The target is a histidine-containing phosphotransfer (HPt) domain protein from Lachnospiraceae. Such domains relay phosphoryl groups in bacterial signalling.

Target sequence: MSELLDKCKAYGADVTGAMERFMDDEELYEMCLEQFADDPGFAGLEKAVGEKQYKEAFEHAHALKGVAGNLGLTPLFEAVCELVEPLRAEDYSNIDAEYARIEEERERLNKLIGR

The binder is an antibody Fv, numbered sequentially along each chain.

Starting design: VH: DVQLQESGPSLVKPSQTLSLTCSVTGDSITSDFWSWIRKFPGNRLEYMGYVDHYGWAVYNPSLKSRISITRDTSKNQYYLDLNSVTTEDTATYYCANDDLDYWGQGTLVTVSA VL: DIVLTQSPATLSVTPGNSVSLSCRASQSIRRALHWYQQKSHESPRLLIKAASTLHSGIPSRFSGSGSGTDFTLSINSVETEDFGMYFCQQNLSQIKTFGGGTKLEIK

Predicted structure:
């Protein structure tokens, strides 16, 4: 088991579920993690929230949810869900705080992959 | 508004594959996650899985060796295949979006010899 | 997996009275809980999003409260069209789960 997978487990990722989906290909998984850290949806979400374009923010957040789930990144997946749910309900009263949780988890992802 | 409609056979024999289609109108299938849910006799609901924005599927572990969820973006449809069915798979099958606020009307599928 | 336990299983009420339905999660799901109504021969209908947000078109006599593990659906002054099944559902994990349901019936 690679050092990266041990770090993912310590982070709280569902490594078992992710490896099943990735057919135990650790190299592919690591590559997908690095690509996800650079996913343009993060910048798109930041911009949409900052400009109060909440329908656009929903679209970016919802796409990030899918990738985070497929990679087994449970803490990030849950943070994204906590933003997606209010956005879908059109309840924008706490959006900045909910978005800030995603930035916290993005920073943890960056540390996970050595950035 | 989004509308979903299930279609497929209402009777399937044991050991066969149950195949259903969900037709989506009012939105592009690439704009949401799309789910399959079933309701057993006795009112128990089971979430079966979803297909995401990119066509990747995530399945309930209780079904993972038997289930496939796929889509065809040109037809704006997504599909359920459930292999090796038994009478315990008799249920009303629903398609729904990710938030489960838009549901199809449901289709009863009976598994019987 | 996250188990949702609903109580009571059946609730008999005279129209005009108010009721509360309980949903308990086996672990914290924060506010990621939804409430659904399902009448005979109909699809589930979303009532409450995110524990407390009333879905568009749902009468204001419905309300939701709670966070973490304990959630309540309240119906003030039950009307005859309110009888049927009520389900809670968690939306925090990839594989969503439902409660076993509460049947609301006329007393």
């Amino acid at each position: 088991m690679s050092e990266l997978l041990d770090k993912c487990k310590a982070y709280g990722a569902d490594v078992t579920g992710a490896m099943e989906r990735f057919m135990d290909d650790e190299e592919l998984y690591e590559m997908c993690l690095e690509q996800f850290a650079d996913d343009p949806g993060f910048a798109g979400l930041e911009k949409a929230v900052g400009e109060k374009q909440y329908k656009e923010a929903f679209e970016h957040a919802h796409a990030l949810k899918g990738v985070a789930g497929n990679l087994g990144l449970t803490p990030l997946f849950e943070a994204v869900c906590e933003l997606v749910e209010p956005l879908r309900a059109e309840d924008y009263s706490n959006i900045d705080a909910e978005y800030a949780r995603i930035e916290e988890e993005r920073e943890r992802l960056n540390k996970l992959i050595g950035r | 508004d989004v509308q979903l409609q299930e279609s497929g056979p209402s009777l399937v024999k044991p050991s066969q594959t149950l195949s259903l289609t969900c037709s989506v109108t009012g939105d592009s299938i690439t704009s949401d996650f799309w789910s399959w849910i079933r309701k057993f006799p006795g009112n128990r609901l089971e979430y079966m899985g979803y297909v995401d924005h990119y066509g990747w599927a995530v399945y309930n572990p209780s079904l993972k060796s038997r289930i496939s969820i796929t889509r065809d973006t040109s037809k704006n449809q997504y599909y359920l295949d459930l292999n090796s069915v038994t009478t315990e798979d008799t249920a009303t099958y629903y398609c729904a979006n990710d938030d489960l606020d838009y549901w199809g009307q449901g289709t009863l599928v009976t598994v019987s010899a | 997996d996250i188990v949702l336990t609903q109580s009571p299983a059946t609730l008999s009420v005279t129209p005009g009275n108010s009721v509360s339905l309980s949903c308990r999660a086996s672990q914290s799901i924060r506010r990621a809980l939804h409430w659904y109504q399902q009448k005979s021969h109909e699809s589930p209908r979303l009532l409450i999003k995110a524990a407390s947000t009333l879905h568009s078109g749902i009468p204001s006599r419905f309300s939701g409260s709670g966070s973490g593990t304990d959630f309540t659906l309240s119906i003030n002054s039950v009307e005859t069209e309110d009888f049927g099944m009520y389900f809670c559902q968690q939306n925090l994990s990839q594989i969503k789960t439902f409660g076993g349901g509460t049947k609301l019936e006329i007393k």

The site is mostly helical, spanning the target's His62 to Asn70 and a glutamate-rich stretch from Phe77 to Ala89. All structures and binding effects here are computed, not measured, and may be mistaken.

## Heavy-chain 32 and light-chain 91

Does mutating heavy-chain aspartate 32 to serine and light-chain asparagine 91 to leucine outperform the starting design?

Result: No, predicted binding is on par, and the starting design remains the current lead. Leu91 still packs against the target's Glu85, but the hydrogen bonds to it from light-chain Asn91 and His34 disappear. Heavy-chain Ser32, like the aspartate, only grazes the target. The two effects cannot be separated.

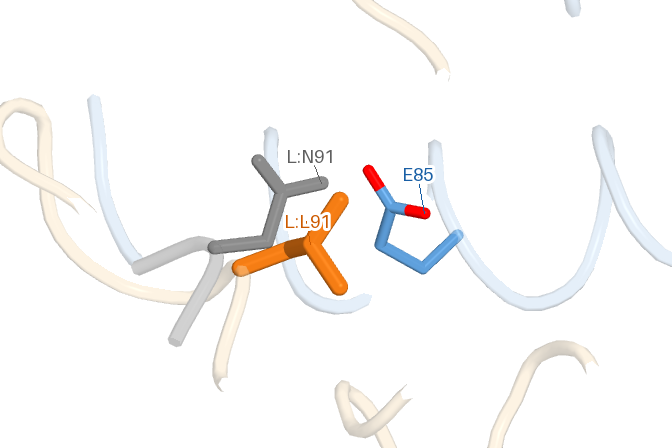
Light-chain asparagine 91 to leucine beside Glu85, with the old side chain gray, the new one orange and target residues blue. These views use one predicted model apiece and draw its polar contacts as dashes; the text goes by what most predictions agree on, which may be fewer bonds.

## Heavy-chain 32

Can I order heavy-chain aspartate 32 to tyrosine without worrying about losing binding?

Result: No, binding likely drops in the prediction. Asp32 only brushes the target's His62 and Arg88, and the variant has no reliable pose. A large ring may not fit here.

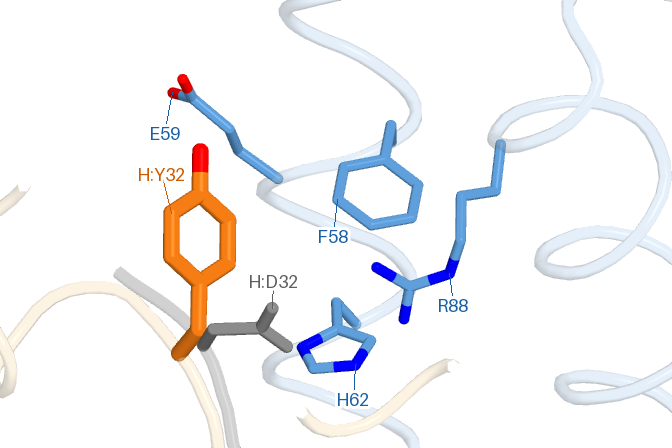
Heavy-chain aspartate 32 to tyrosine, overlaid on the earlier pose, with the target's Phe58, Glu59, His62 and Arg88.

## Light-chain 49

Would you expect light-chain lysine 49 to tryptophan to loosen the binder's hold?

Result: No, the predicted hold tightens, and this becomes the current lead. The framework lysine hydrogen-bonds to the backbone of the target's Arg88 and rests on Ala89. Tryptophan gives up that bond but covers Glu85, Pro86, Ala89 and Asp91, and this broader packing probably explains the gain.

Elsewhere, heavy-chain Asp52 and Asp99 gain bonds to the target's Asn70 and Lys65 respectively, while light-chain Arg31 loses its salt bridge to Glu98.

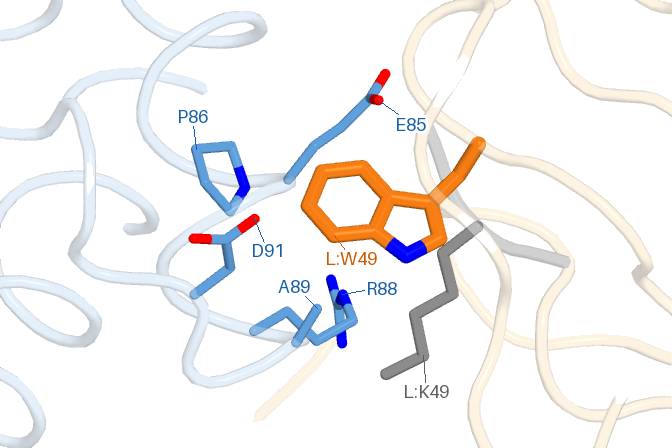
Light-chain lysine 49 to tryptophan with the target's Glu85, Pro86, Arg88, Ala89 and Asp91.

## Heavy-chain 33

Would heavy-chain phenylalanine 33 to alanine be a gain or a loss?

Result: A large predicted loss. The ring lies against the target's His62, Lys65 and Gly66, where glycine leaves the helix surface open to a flat side chain. Alanine probably cannot fill that space, and no dependable pose emerges.

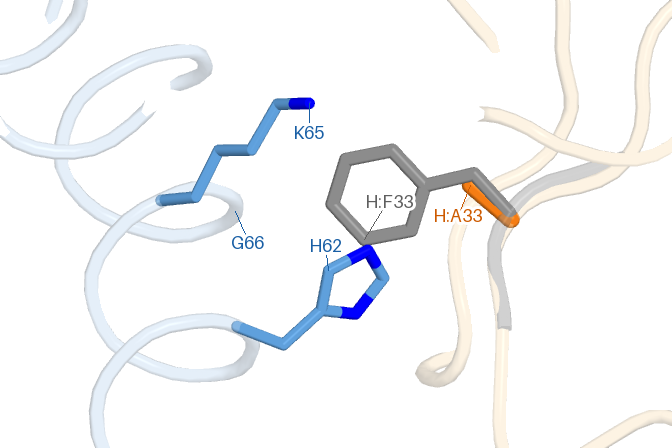
Heavy-chain phenylalanine 33 to alanine, overlaid on the earlier pose, with the target's His62, Lys65 and Gly66.

## Light-chain 30

Is it correct that light-chain arginine 30 to lysine outperforms the current lead?

Result: Incorrect; computed performance is on par, so arginine stays. Arg30 pairs with the target's Glu82 but sits near the positive Arg101. Lysine pairs with Glu78 instead, apparently an even trade.

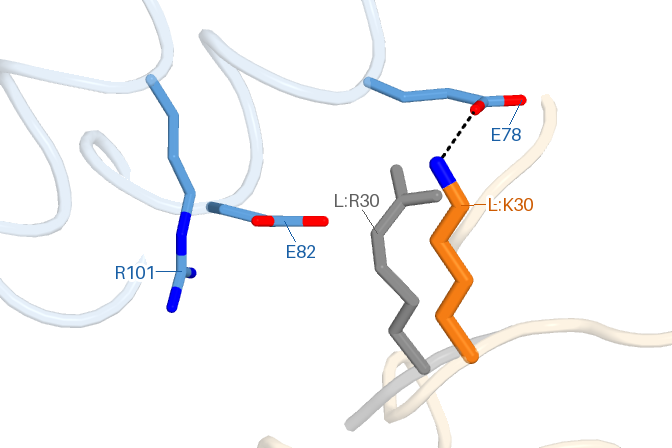
Light-chain arginine 30 to lysine with the target's Glu78, Glu82 and Arg101.

## Heavy-chain 33 again

Can I safely order heavy-chain phenylalanine 33 to leucine?

Result: No, predicted binding drops sharply. As with alanine, the model cannot place the variant with confidence. The patch at the target's His62, Lys65 and Gly66 seems to need a flat ring, beyond mere hydrophobicity.

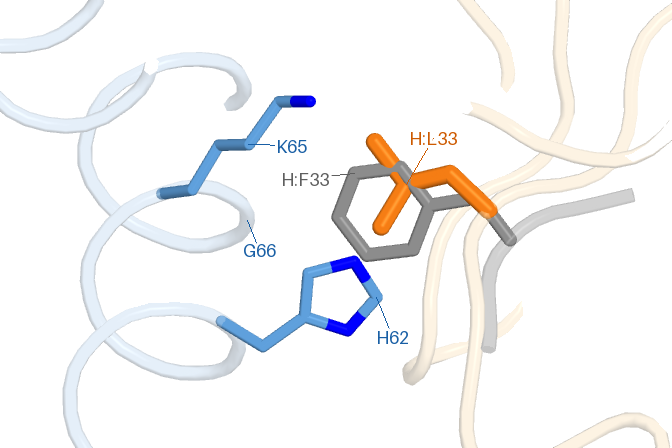
Heavy-chain phenylalanine 33 to leucine with the target's His62, Lys65 and Gly66.

## Heavy-chain 99 and light-chain 32

Would heavy-chain aspartate 99 to glutamate, with light-chain alanine 32 to leucine, loosen the hold?

Result: No, the modelled hold tightens, and both mutations enter the current lead. Heavy-chain Glu99 keeps the salt bridges to the target's Lys65 and Arg88, and still sits near the like-charged Glu85. Light-chain Ala32 has no steady contact, whereas leucine reaches Cys81, Glu82 and Glu85. Light-chain His34 also settles against Glu85. The added packing may help, but neither mutation is tested alone.

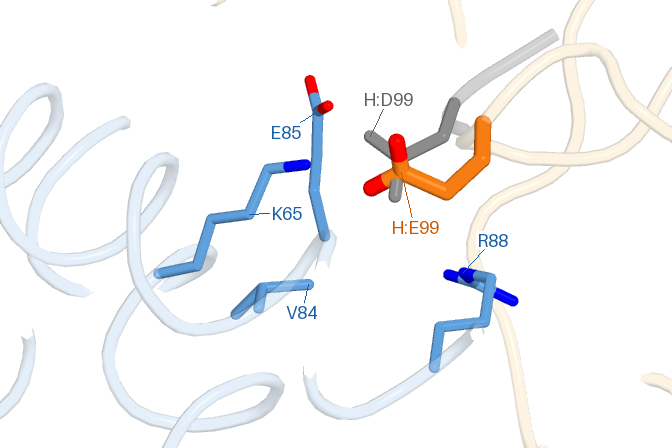
Heavy-chain aspartate 99 to glutamate with the target's Lys65, Val84, Glu85 and Arg88.

## Heavy-chain 31

Is heavy-chain serine 31 to tyrosine a gain or a loss?

Result: A large computed loss. Serine merely skims the target's His62, yet the tyrosine variant has no trustworthy pose. The contacts do not explain why.

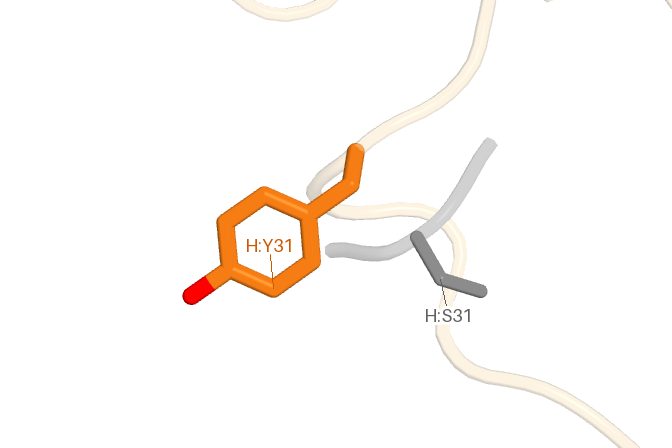
Heavy-chain serine 31 to tyrosine, with no target residue close enough to draw.

## Light-chain 91

Does light-chain asparagine 91 to phenylalanine outperform the current lead?

Result: No, it is predicted to underperform badly. The ring touches the target's Glu85 but cannot hydrogen-bond to it. Light-chain Leu32 and His34 lose their packing on Glu85, while heavy-chain Glu99 moves against it. Since the earlier leucine variant also lacks the bond yet holds level, crowding is a likelier cause.

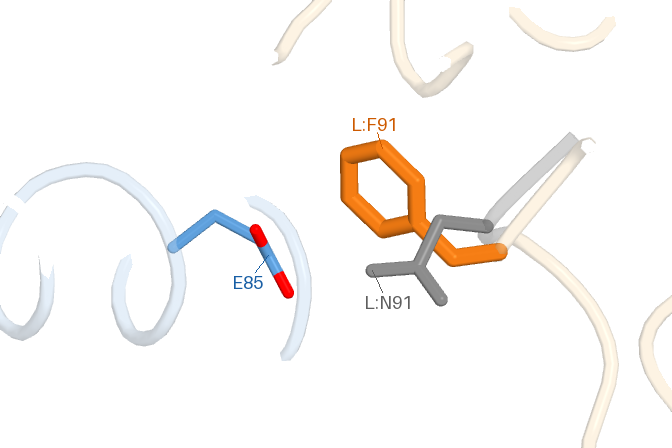
Light-chain asparagine 91 to phenylalanine beside the target's Glu85.

## Heavy-chain 53

Can I order heavy-chain histidine 53 to asparagine without losing binding?

Result: No, binding is expected to drop. Histidine hydrogen-bonds to the target's His62 and packs on both His62 and Ala63. The smaller asparagine scarcely reaches Ala63, so it probably leaves a gap.

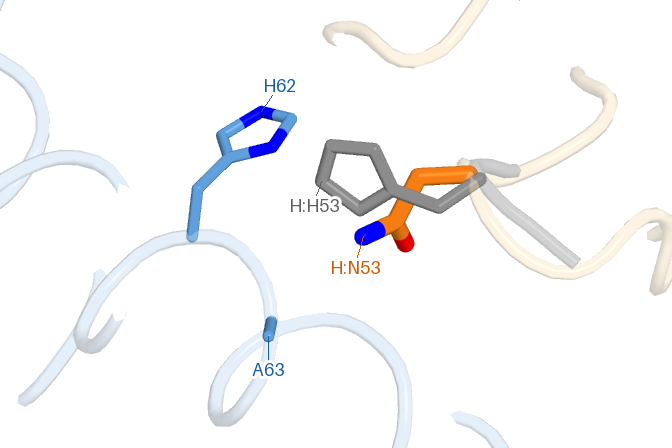
Heavy-chain histidine 53 to asparagine with the target's His62 and Ala63.

## Light-chain 92

Would you expect light-chain leucine 92 to arginine to loosen the hold?

Result: Yes, the predicted hold loosens greatly. Arginine keeps leucine's packing on the target's Glu78 and adds a salt bridge, while light-chain Leu32 loses contact with Glu85. These changes hardly account for so large a drop.

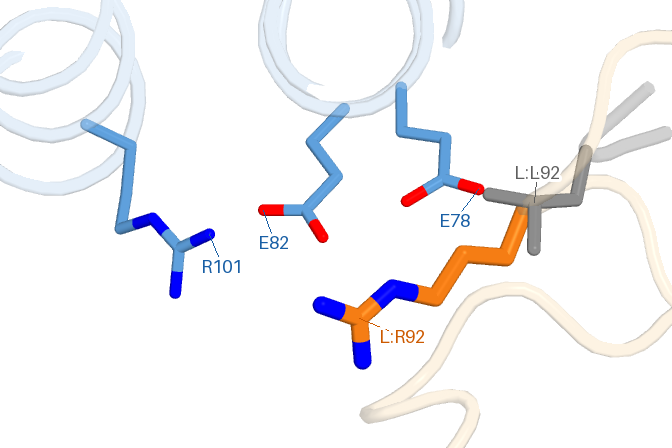
Light-chain leucine 92 to arginine with the target's Glu78, Glu82 and Arg101.

## Heavy-chain 32 again

Would heavy-chain aspartate 32 to glutamate be a gain or a loss?

Result: A predicted loss. In the current lead Asp32 forms a salt bridge with the target's Arg88. Glutamate keeps it, but light-chain Arg30 loses a bridge to Glu78. Together with the serine and tyrosine variants, this suggests that short side chains fit best.

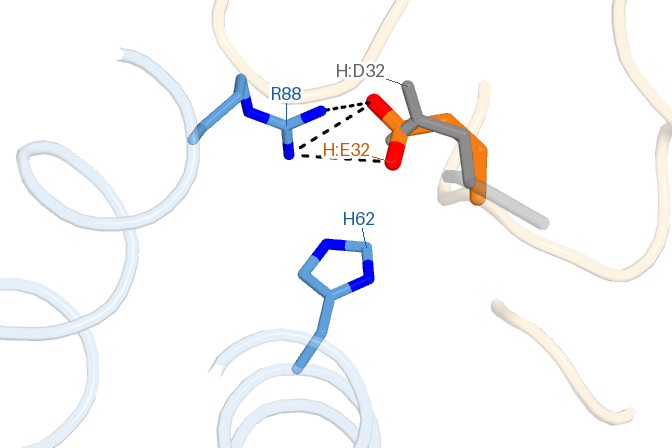
Heavy-chain aspartate 32 to glutamate with the target's His62 and Arg88.

## Heavy-chain 99

Is it correct that heavy-chain glutamate 99 to glycine outperforms the current lead?

Result: Correct; predicted binding is far better, and this becomes the current lead. Glycine gives up the salt bridges to the target's Lys65 and Arg88, but removes a negative charge beside Glu85. That relief, or a more flexible loop, may outweigh the lost pairs.

Heavy-chain Asp98 still bridges both positive residues, though it now lies near Glu85 itself. Light-chain Thr53 gains a hydrogen bond to the target's Asp91, while heavy-chain Asp32 loses its bridge to Arg88 and light-chain His34 its packing on Glu85.

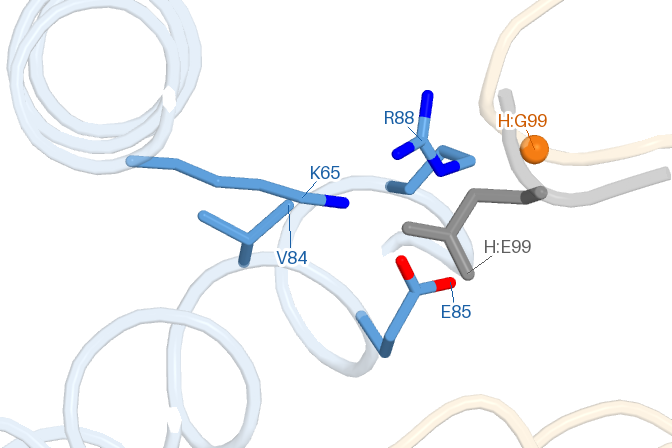
Heavy-chain glutamate 99 to glycine with the target's Lys65, Val84, Glu85 and Arg88.

## Light-chain 30 again

Can I order light-chain arginine 30 to lysine on this lead without losing binding?

Result: Yes, predicted binding holds steady, though the mutation is not carried forward. Arginine now bridges the target's Glu78 and Glu82, while lysine keeps only Glu82, and both sit near Arg101. Light-chain Thr53 gains packing on Ala89. One salt bridge seems sufficient.

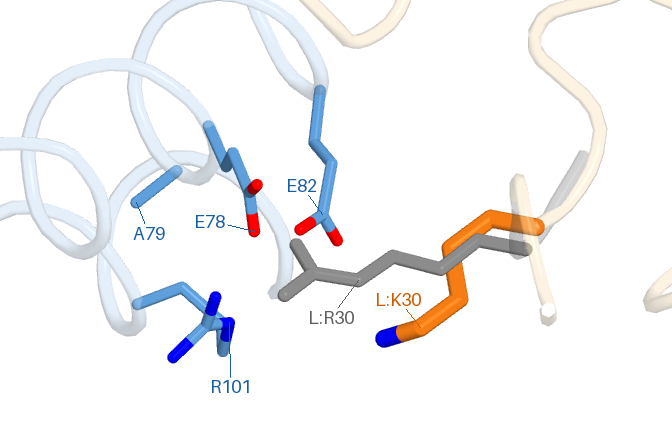
Light-chain arginine 30 to lysine with the target's Glu78, Ala79, Glu82 and Arg101.

## Heavy-chain 53 and light-chain 30

Would heavy-chain histidine 53 to leucine, with light-chain arginine 30 to lysine, loosen the hold?

Result: No, the computed hold is about the same, and the lead is unchanged. Lysine again pairs with the target's Glu82. Leucine loses the contacts with His62 but, unlike asparagine, packs on Ala63. Filling that space may matter more than the hydrogen bond, although leucine is not tested alone.

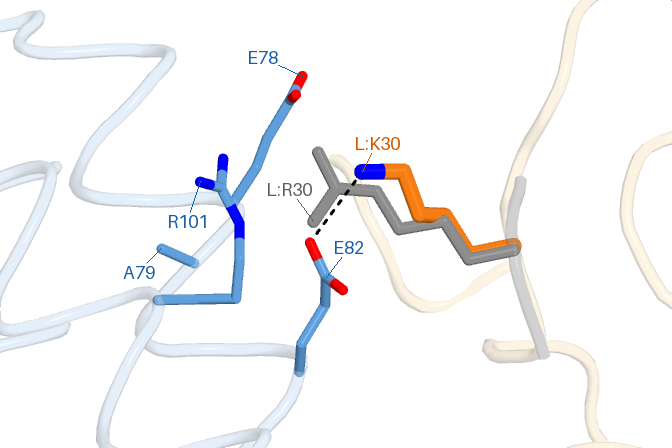
Light-chain arginine 30 to lysine in the double variant, with the target's Glu78, Ala79, Glu82 and Arg101.

## The final design

The best design differs from the start by light-chain lysine 49 to tryptophan, light-chain alanine 32 to leucine and heavy-chain aspartate 99 to glycine. It is predicted to bind far better, with a confidently modelled interface.

Final sequence: VH: DVQLQESGPSLVKPSQTLSLTCSVTGDSITSDFWSWIRKFPGNRLEYMGYVDHYGWAVYNPSLKSRISITRDTSKNQYYLDLNSVTTEDTATYYCANDGLDYWGQGTLVTVSA VL: DIVLTQSPATLSVTPGNSVSLSCRASQSIRRLLHWYQQKSHESPRLLIWAASTLHSGIPSRFSGSGSGTDFTLSINSVETEDFGMYFCQQNLSQIKTFGGGTKLEIK

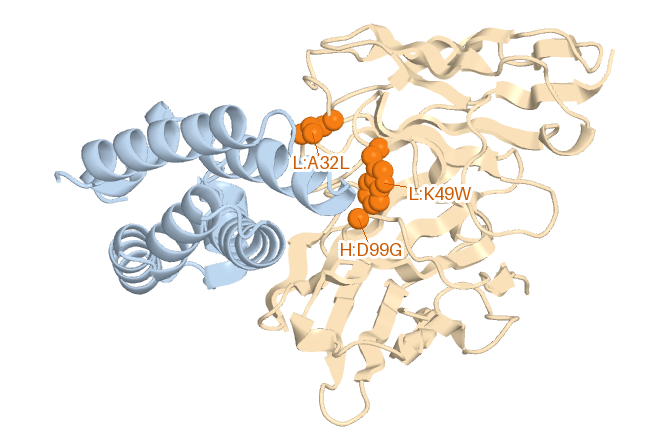
The final complex, with the target pale blue, the binder pale orange and side chains that differ from the start as orange spheres.

## What this target wants

On the heavy chain, the predictions favor an aromatic ring at 33 against the target's His62, Lys65 and Gly66, and a side chain at 53 that fills the space by Ala63. Asp98, never varied, pairs with Lys65 and Arg88, while glycine is preferred to a second acid at 99.

On the light chain, they favor tryptophan at 49 over the target's Arg88 and Ala89, and arginine or lysine at 30 facing Glu78 and Glu82. The best design also surrounds Glu85 with Leu32 and hydrogen bonds from His34 and Asn91.

They argue against shrinking heavy-chain 33, enlarging heavy-chain 31 or 32, and placing phenylalanine at light-chain 91 or arginine at light-chain 92. Overall, close packing appears to count for more here than extra salt bridges.